Reshaping a minibinder against CIC11C00000003294

The starting design was a 74-residue minibinder that laid a helix and a three-stranded sheet against its target, CIC11C00000003294. All structures and binding outcomes here came from computer prediction, not from measurement.

The target sequence, possibly one domain of a larger protein: MLSTTPYYAVIFTSKLQDLSEEDLLLYAKLSDRMVELAADQDGYLGVDSARNEVGITVSYWRDLESIKEWKTNSEHTMARNQRKLFYKHYNTRIAVVEREYEFGLI

The starting binder: DDDDDLFSFIRSFFSLSLLIQKIFKKLGLKVSIFYRMRKGKDENGDTIYIFRLYFRIGKNSKPLTFEFIFIKKQ

The binder's first strand ran along the edge of a target strand, with I33, Y35, M37 and K39 making backbone hydrogen bonds to target R51, S49, V47 and L45. Binder R36 and R38 formed salt bridges with target D48. Alongside, the binder's helix rested on a target helix, with F7 against target A39, F14 against target V35, and R11 paired with target E36. Each variant was built on the best design so far, the template, and compared with it.

The first variant combined Y49E and E67N. Binder Y49, in the second strand, had rested on target A39 and hydrogen-bonded to its backbone, while E67, in the third, only grazed target I106. For this binder, the pair was predicted to hinder binding, and it was dropped. No reliable pose emerged. Replacing an aromatic ring with a negative charge near target D40 may have been costly, though E67N could have contributed.

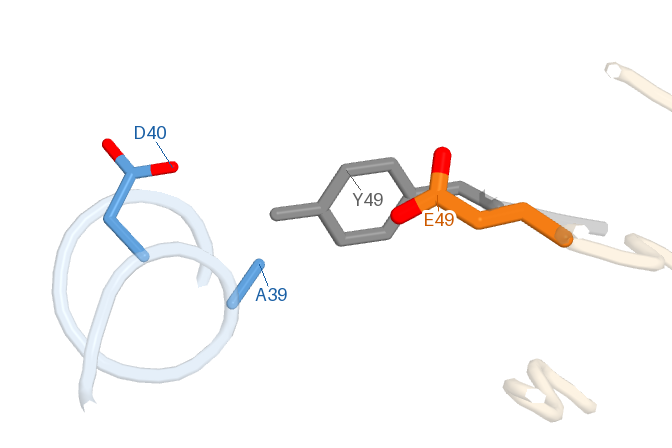
Y49E beside target A39 and D40, with the old side chain in gray, the new one in orange and target residues in blue. The close-ups each come from a single predicted structure, whose polar contacts are dashed; only those that persist from model to model count as bonds in the text.

K39H changed a first-strand lysine that lay against target Y44 and hydrogen-bonded to the backbones of target A39, Q41 and L45. The variant lost predicted affinity and was set aside. Its position on the target was uncertain. Histidine is shorter and mostly uncharged, so it probably could not reach and satisfy the backbone oxygens as lysine did.

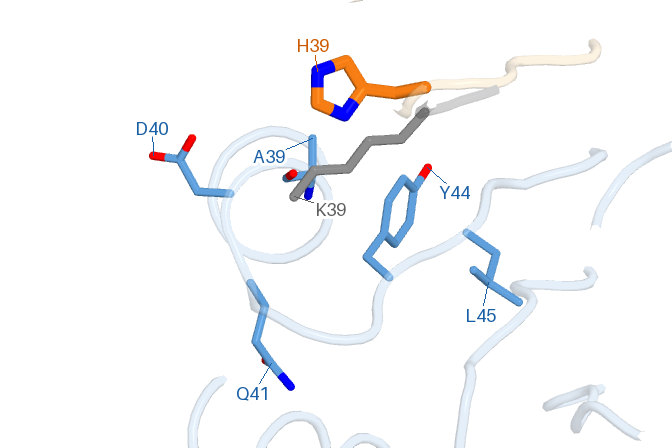
K39H, laid onto the earlier design's pose, with target A39, D40, Q41, Y44 and L45.

D3R replaced an aspartate near the start of the binder's helix that had no lasting contact with the target. It improved modelled binding and became the template. The arginine only brushed target D40, but the helix's contacts shifted: F7 gained D40 and K22 paired with target E21, while Q21 and K25 lost their links to target R51 and E53. Reversing a negative charge probably suited this acidic patch.

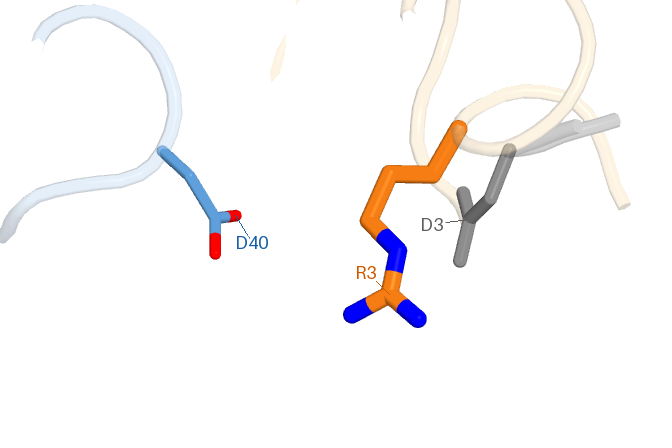
D3R near target D40, with the old binder laid onto the new pose.

Next came F7Y with K62P. Binder F7 lay against target E36 and D40, and K62 sat in a loop with no stable target contact. The predicted effect on binding was favorable, and both were kept. Y7 retained the packing and added a hydrogen bond to D40, while P62 stayed out of the interface. That bond need not explain the gain, since proline can stiffen a loop and the substitutions arrived together.

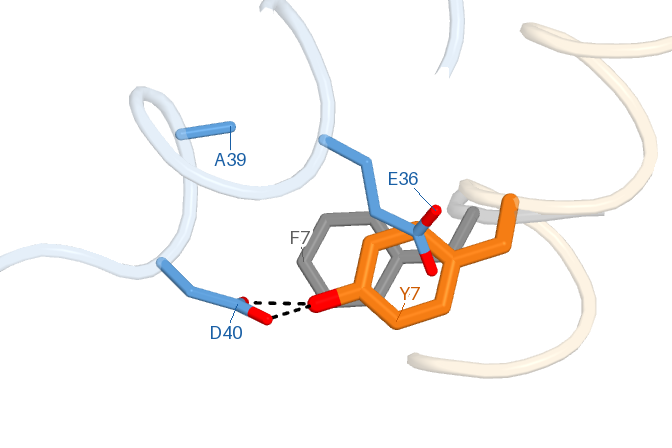
F7Y with target E36, A39 and D40.

L18R was paired with Y49F. In the binder's helix, L18 touched target L24 and L25, while Y49 still met target A39 through packing and a hydrogen bond. The pair was predicted to help binding and entered the template. R18 lay over target A28 and formed a salt bridge with target D32, and F49 kept the packing without the hydrogen bond. The new charge pairing seemed the likelier cause, although binder K22 lost its own with target E21.

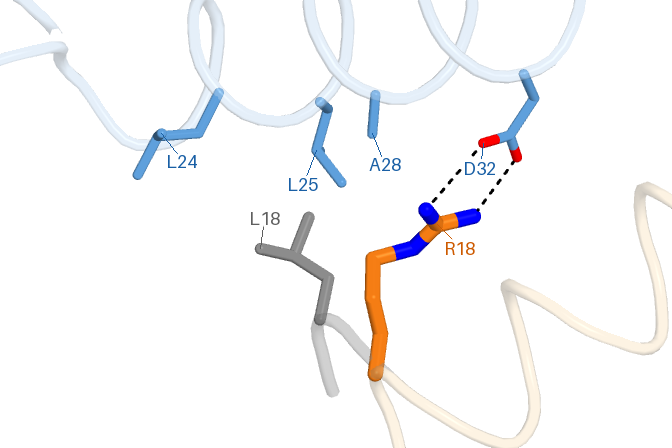
L18R with target L24, L25, A28 and D32.

T65V altered a third-strand threonine that just reached target I106. The variant kept its predicted affinity, and the template stood. Valine, similar in size, touched I106 just as lightly, so the hydroxyl probably mattered little.

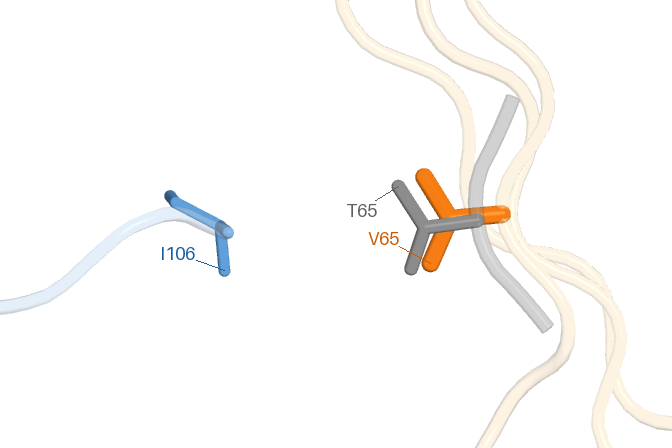
T65V near target I106.

Another variant joined Y54F to T65I. Binder Y54, in the second strand, leaned on target I106 and hydrogen-bonded to its backbone, with T65 at the fringe of the same residue. Modelled binding hardly moved, and neither was adopted. F54 kept the packing and I65 stayed marginal, suggesting that the tyrosine's hydrogen bond was dispensable.

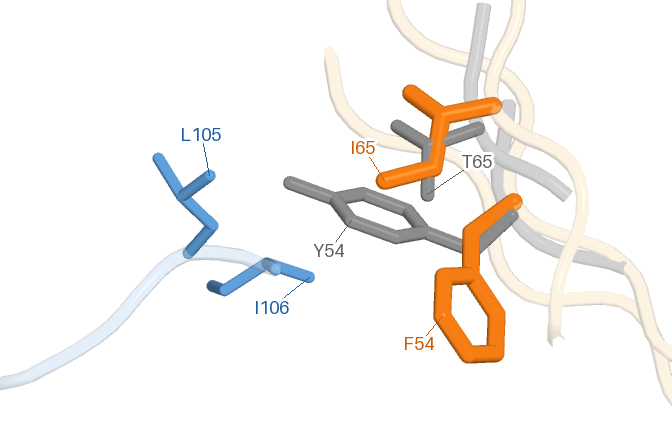
Y54F and T65I with target L105 and I106.

R18K and K39Q were tried together. Binder R18 held the salt bridge to target D32, and K39 lay along target Y44 and L45 while bonding to nearby backbone. The predicted effect was strongly unfavorable, and the pair was discarded. No dependable pose was found. Glutamine lacks lysine's charge, and lysine lacks arginine's broad hydrogen-bonding tip, so either could have been responsible, though the earlier K39H result cast suspicion on position 39.

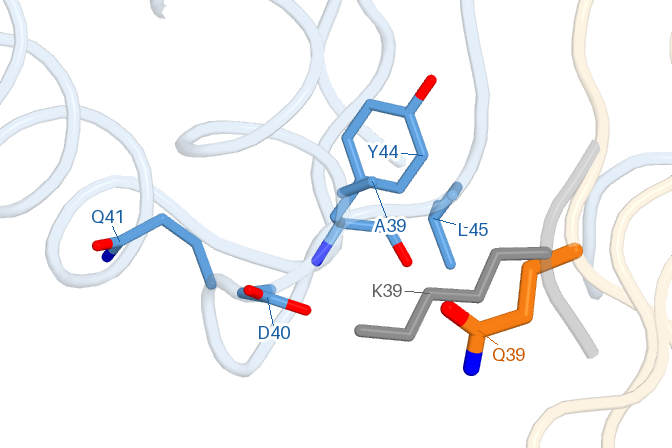
K39Q with target A39, D40, Q41, Y44 and L45.

Y35K changed a first-strand tyrosine that rested on target S49 and paired with its backbone. For this binder, the substitution was expected to help binding, and it was carried forward. K35 preserved the backbone bond but not the packing, and binder R38 picked up target Y60. These contacts did not explain the gain, though added positive charge may have suited a generally acidic surface.

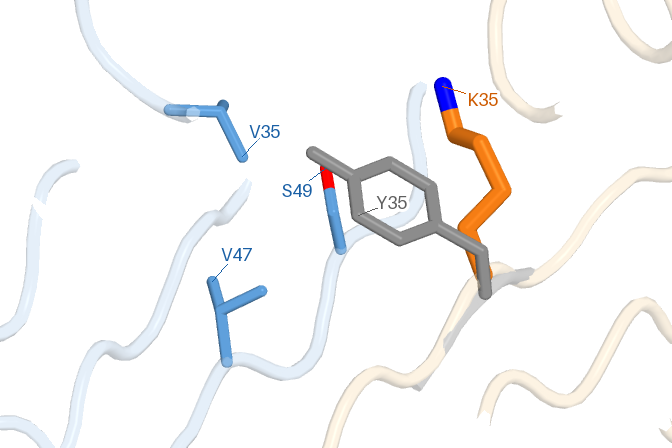
Y35K with target V35, V47 and S49.

Y7G came with R52Y. Binder Y7 covered target E36 and D40 and hydrogen-bonded to the latter, while R52, in the second strand, skimmed target L105 and I106. The variant held its computed affinity and was not taken up. G7 scarcely reached E36, whereas Y52 settled against I106 and binder R11 against E36. Either the ring at position 7 mattered little, or the new packing offset its loss.

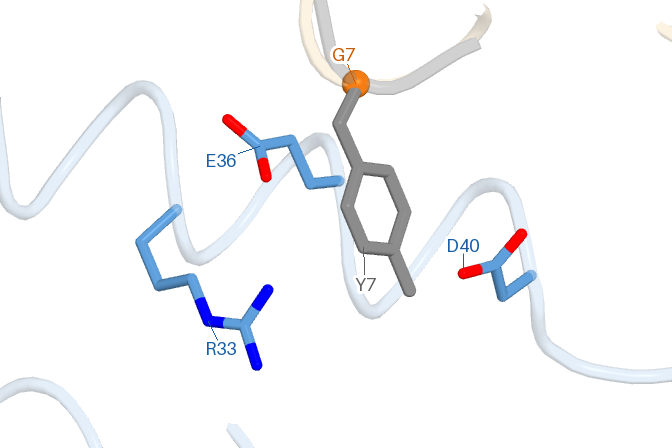
Y7G with target R33, E36 and D40.

F49Y returned a hydroxyl to the binder ring resting on target A39. It did not move predicted binding, so F49 stayed. The hydrogen bond to the A39 backbone came back with no apparent benefit. Since either ring served, the earlier gain from L18R with Y49F probably belonged to the arginine.

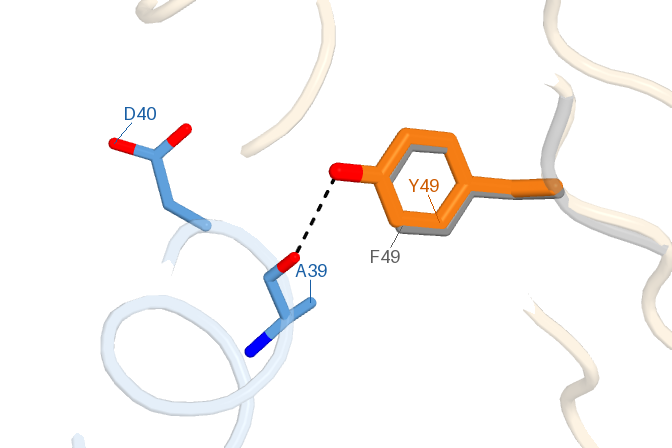
F49Y with target A39 and D40.

R18H was combined with K72H. Binder R18 lay on target A28 and paired with target D32, and K72, in the third strand, paired with target D40. The modelled effect was heavily unfavorable, and the template was unchanged. H18 still touched A28, but both salt bridges vanished and H72 made no consistent contact. Short, largely neutral histidines were probably poor partners for the aspartates, though the cost could not be divided between them.

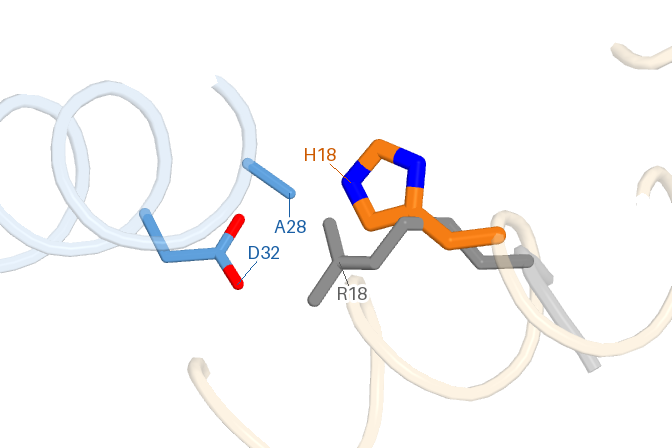
R18H with target A28 and D32.

S32I and M37I followed. Binder S32, in the loop before the first strand, by then had no regular target contact, while M37 touched target Y44 and paired with the backbone of target V47. Together they were predicted to help binding and formed the new template. I32 rested on target N52, and I37 kept the backbone bond while moving its packing to V47. Isoleucine favors strand geometry and supplies nonpolar surface, which may have helped at either position.

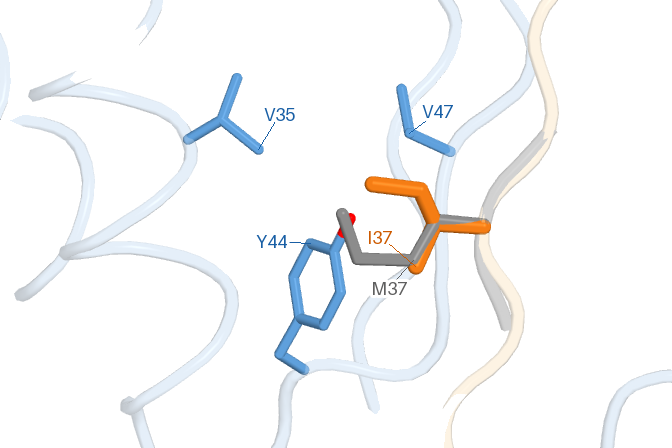
M37I with target V35, Y44 and V47.

D46N removed a charge from a second-strand residue with no persistent target contact. The variant kept its expected affinity and was left behind. Asparagine made no contact either, so this charge was probably too remote to matter.

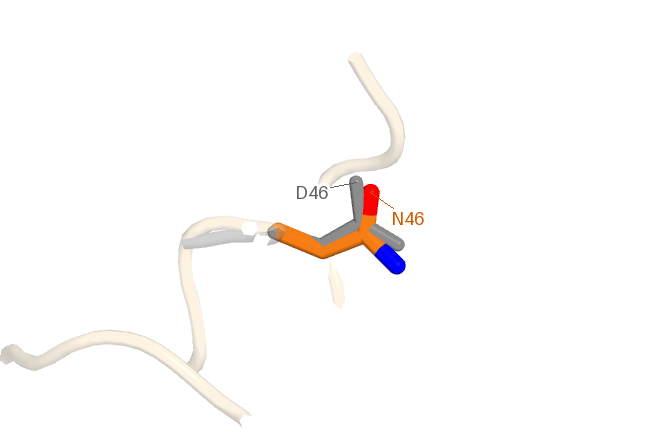
D46N, with no target residue close enough to draw.

I50T changed another second-strand residue that did not engage the target. Computed binding was about the same, and I50 remained. Threonine also stayed clear of the target, and its branched shape presumably suited the strand equally well.

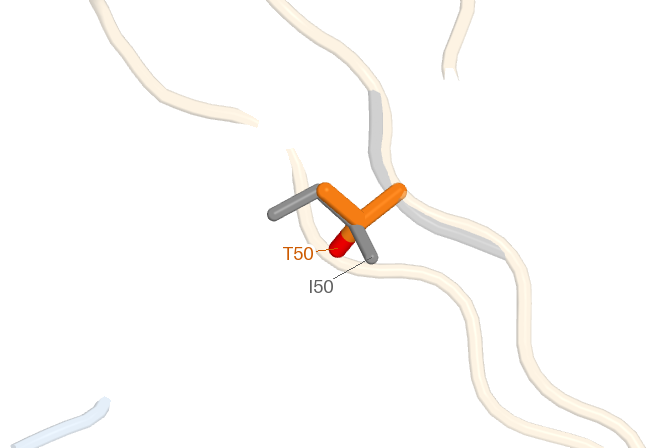
I50T, with no target residue near enough to show.

I33V and E43K altered binder loops. I33 lightly touched target S49 and A50, and E43 had no settled contact. The predicted effect was essentially nil, and neither was retained. V33 made the same faint contacts and K43 found no partner, while binder K30 gained a hydrogen bond to target N52. Positive charge apparently offered little away from the interface.

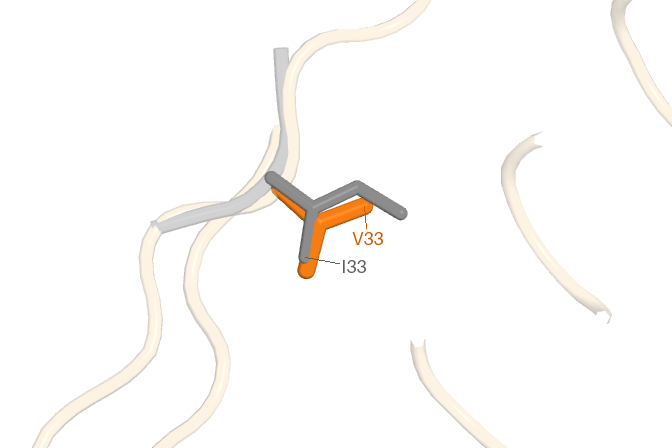
I33V, shown without target residues because none was close enough.

I33V was also tried with D46N, again changing a residue at the margin of target S49 and A50 and another outside the interface. For this binder, the pair was predicted to be binding-neutral, and the template stood. V33 and N46 behaved as they had before, and binder K30 again bonded to target N52, evidently to little effect.

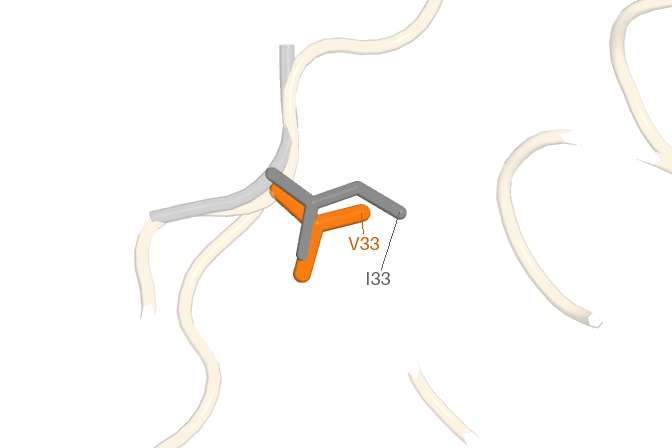
I33V, with no target residue within drawing range.

Y7F removed the hydroxyl through which binder Y7 bonded to target D40. The variant kept its modelled affinity, and Y7 stayed. F7 still covered target E36 and D40, so the hydrogen bond appeared optional. That raised the possibility that K62P had supplied the earlier gain, although it was never tested alone.

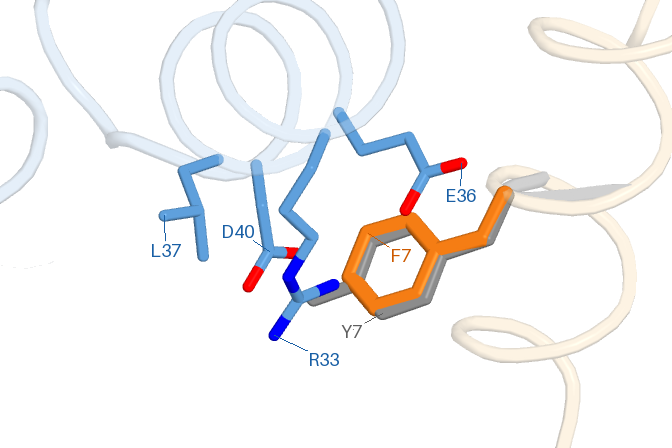
Y7F with target R33, E36, L37 and D40.

The best design overall was the template produced by S32I and M37I, which also carried D3R, F7Y, L18R, Y35K, Y49F and K62P. It was predicted to bind far better than the start, with a confidently modelled interface in which binder R3 now formed a salt bridge with target D40.

Its sequence: DDRDDLYSFIRSFFSLSRLIQKIFKKLGLKVIIFKRIRKGKDENGDTIFIFRLYFRIGKNSPPLTFEFIFIKKQ

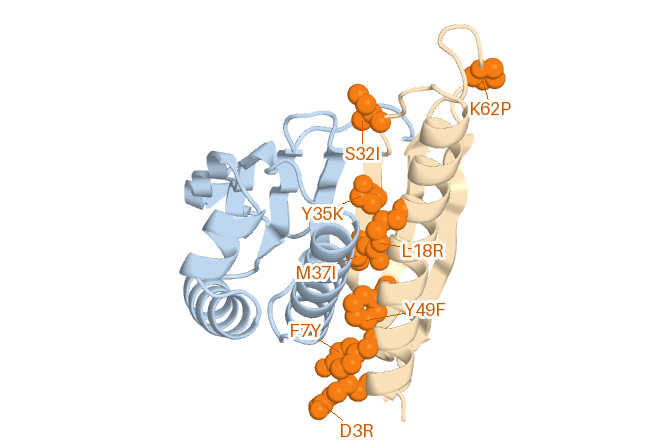
The final complex, with the target in pale blue, the binder in pale orange and side chains that differ from the start as orange spheres.

The predictions favor a binder that pairs a strand with target L45, V47 and S49 and meets the surrounding acids with long, positive side chains. That means arginine at binder position 18 for target D32, and R3 and K72 for target D40. Binder R11 met target E36, and R36 and R38 met target D48, though these were never varied. Along the pairing strand, the models prefer lysine at 35 and at 39, where it reaches target backbone oxygens.

Nonpolar contacts complete the favored interface: binder I10 and F14 on target V35, an aromatic ring at 49 on target A39, a ring at 54 on target I106, and isoleucines at 32 and 37, supported only as a pair. Tyrosine hydroxyls at 7, 49 and 54 appear optional, and changes at 33, 43, 46, 50 and 65 offered little. The predictions argue against histidine at 39 and, with less certainty because they came in pairs, against glutamine at 39, glutamate at 49, lysine or histidine at 18 and histidine at 72.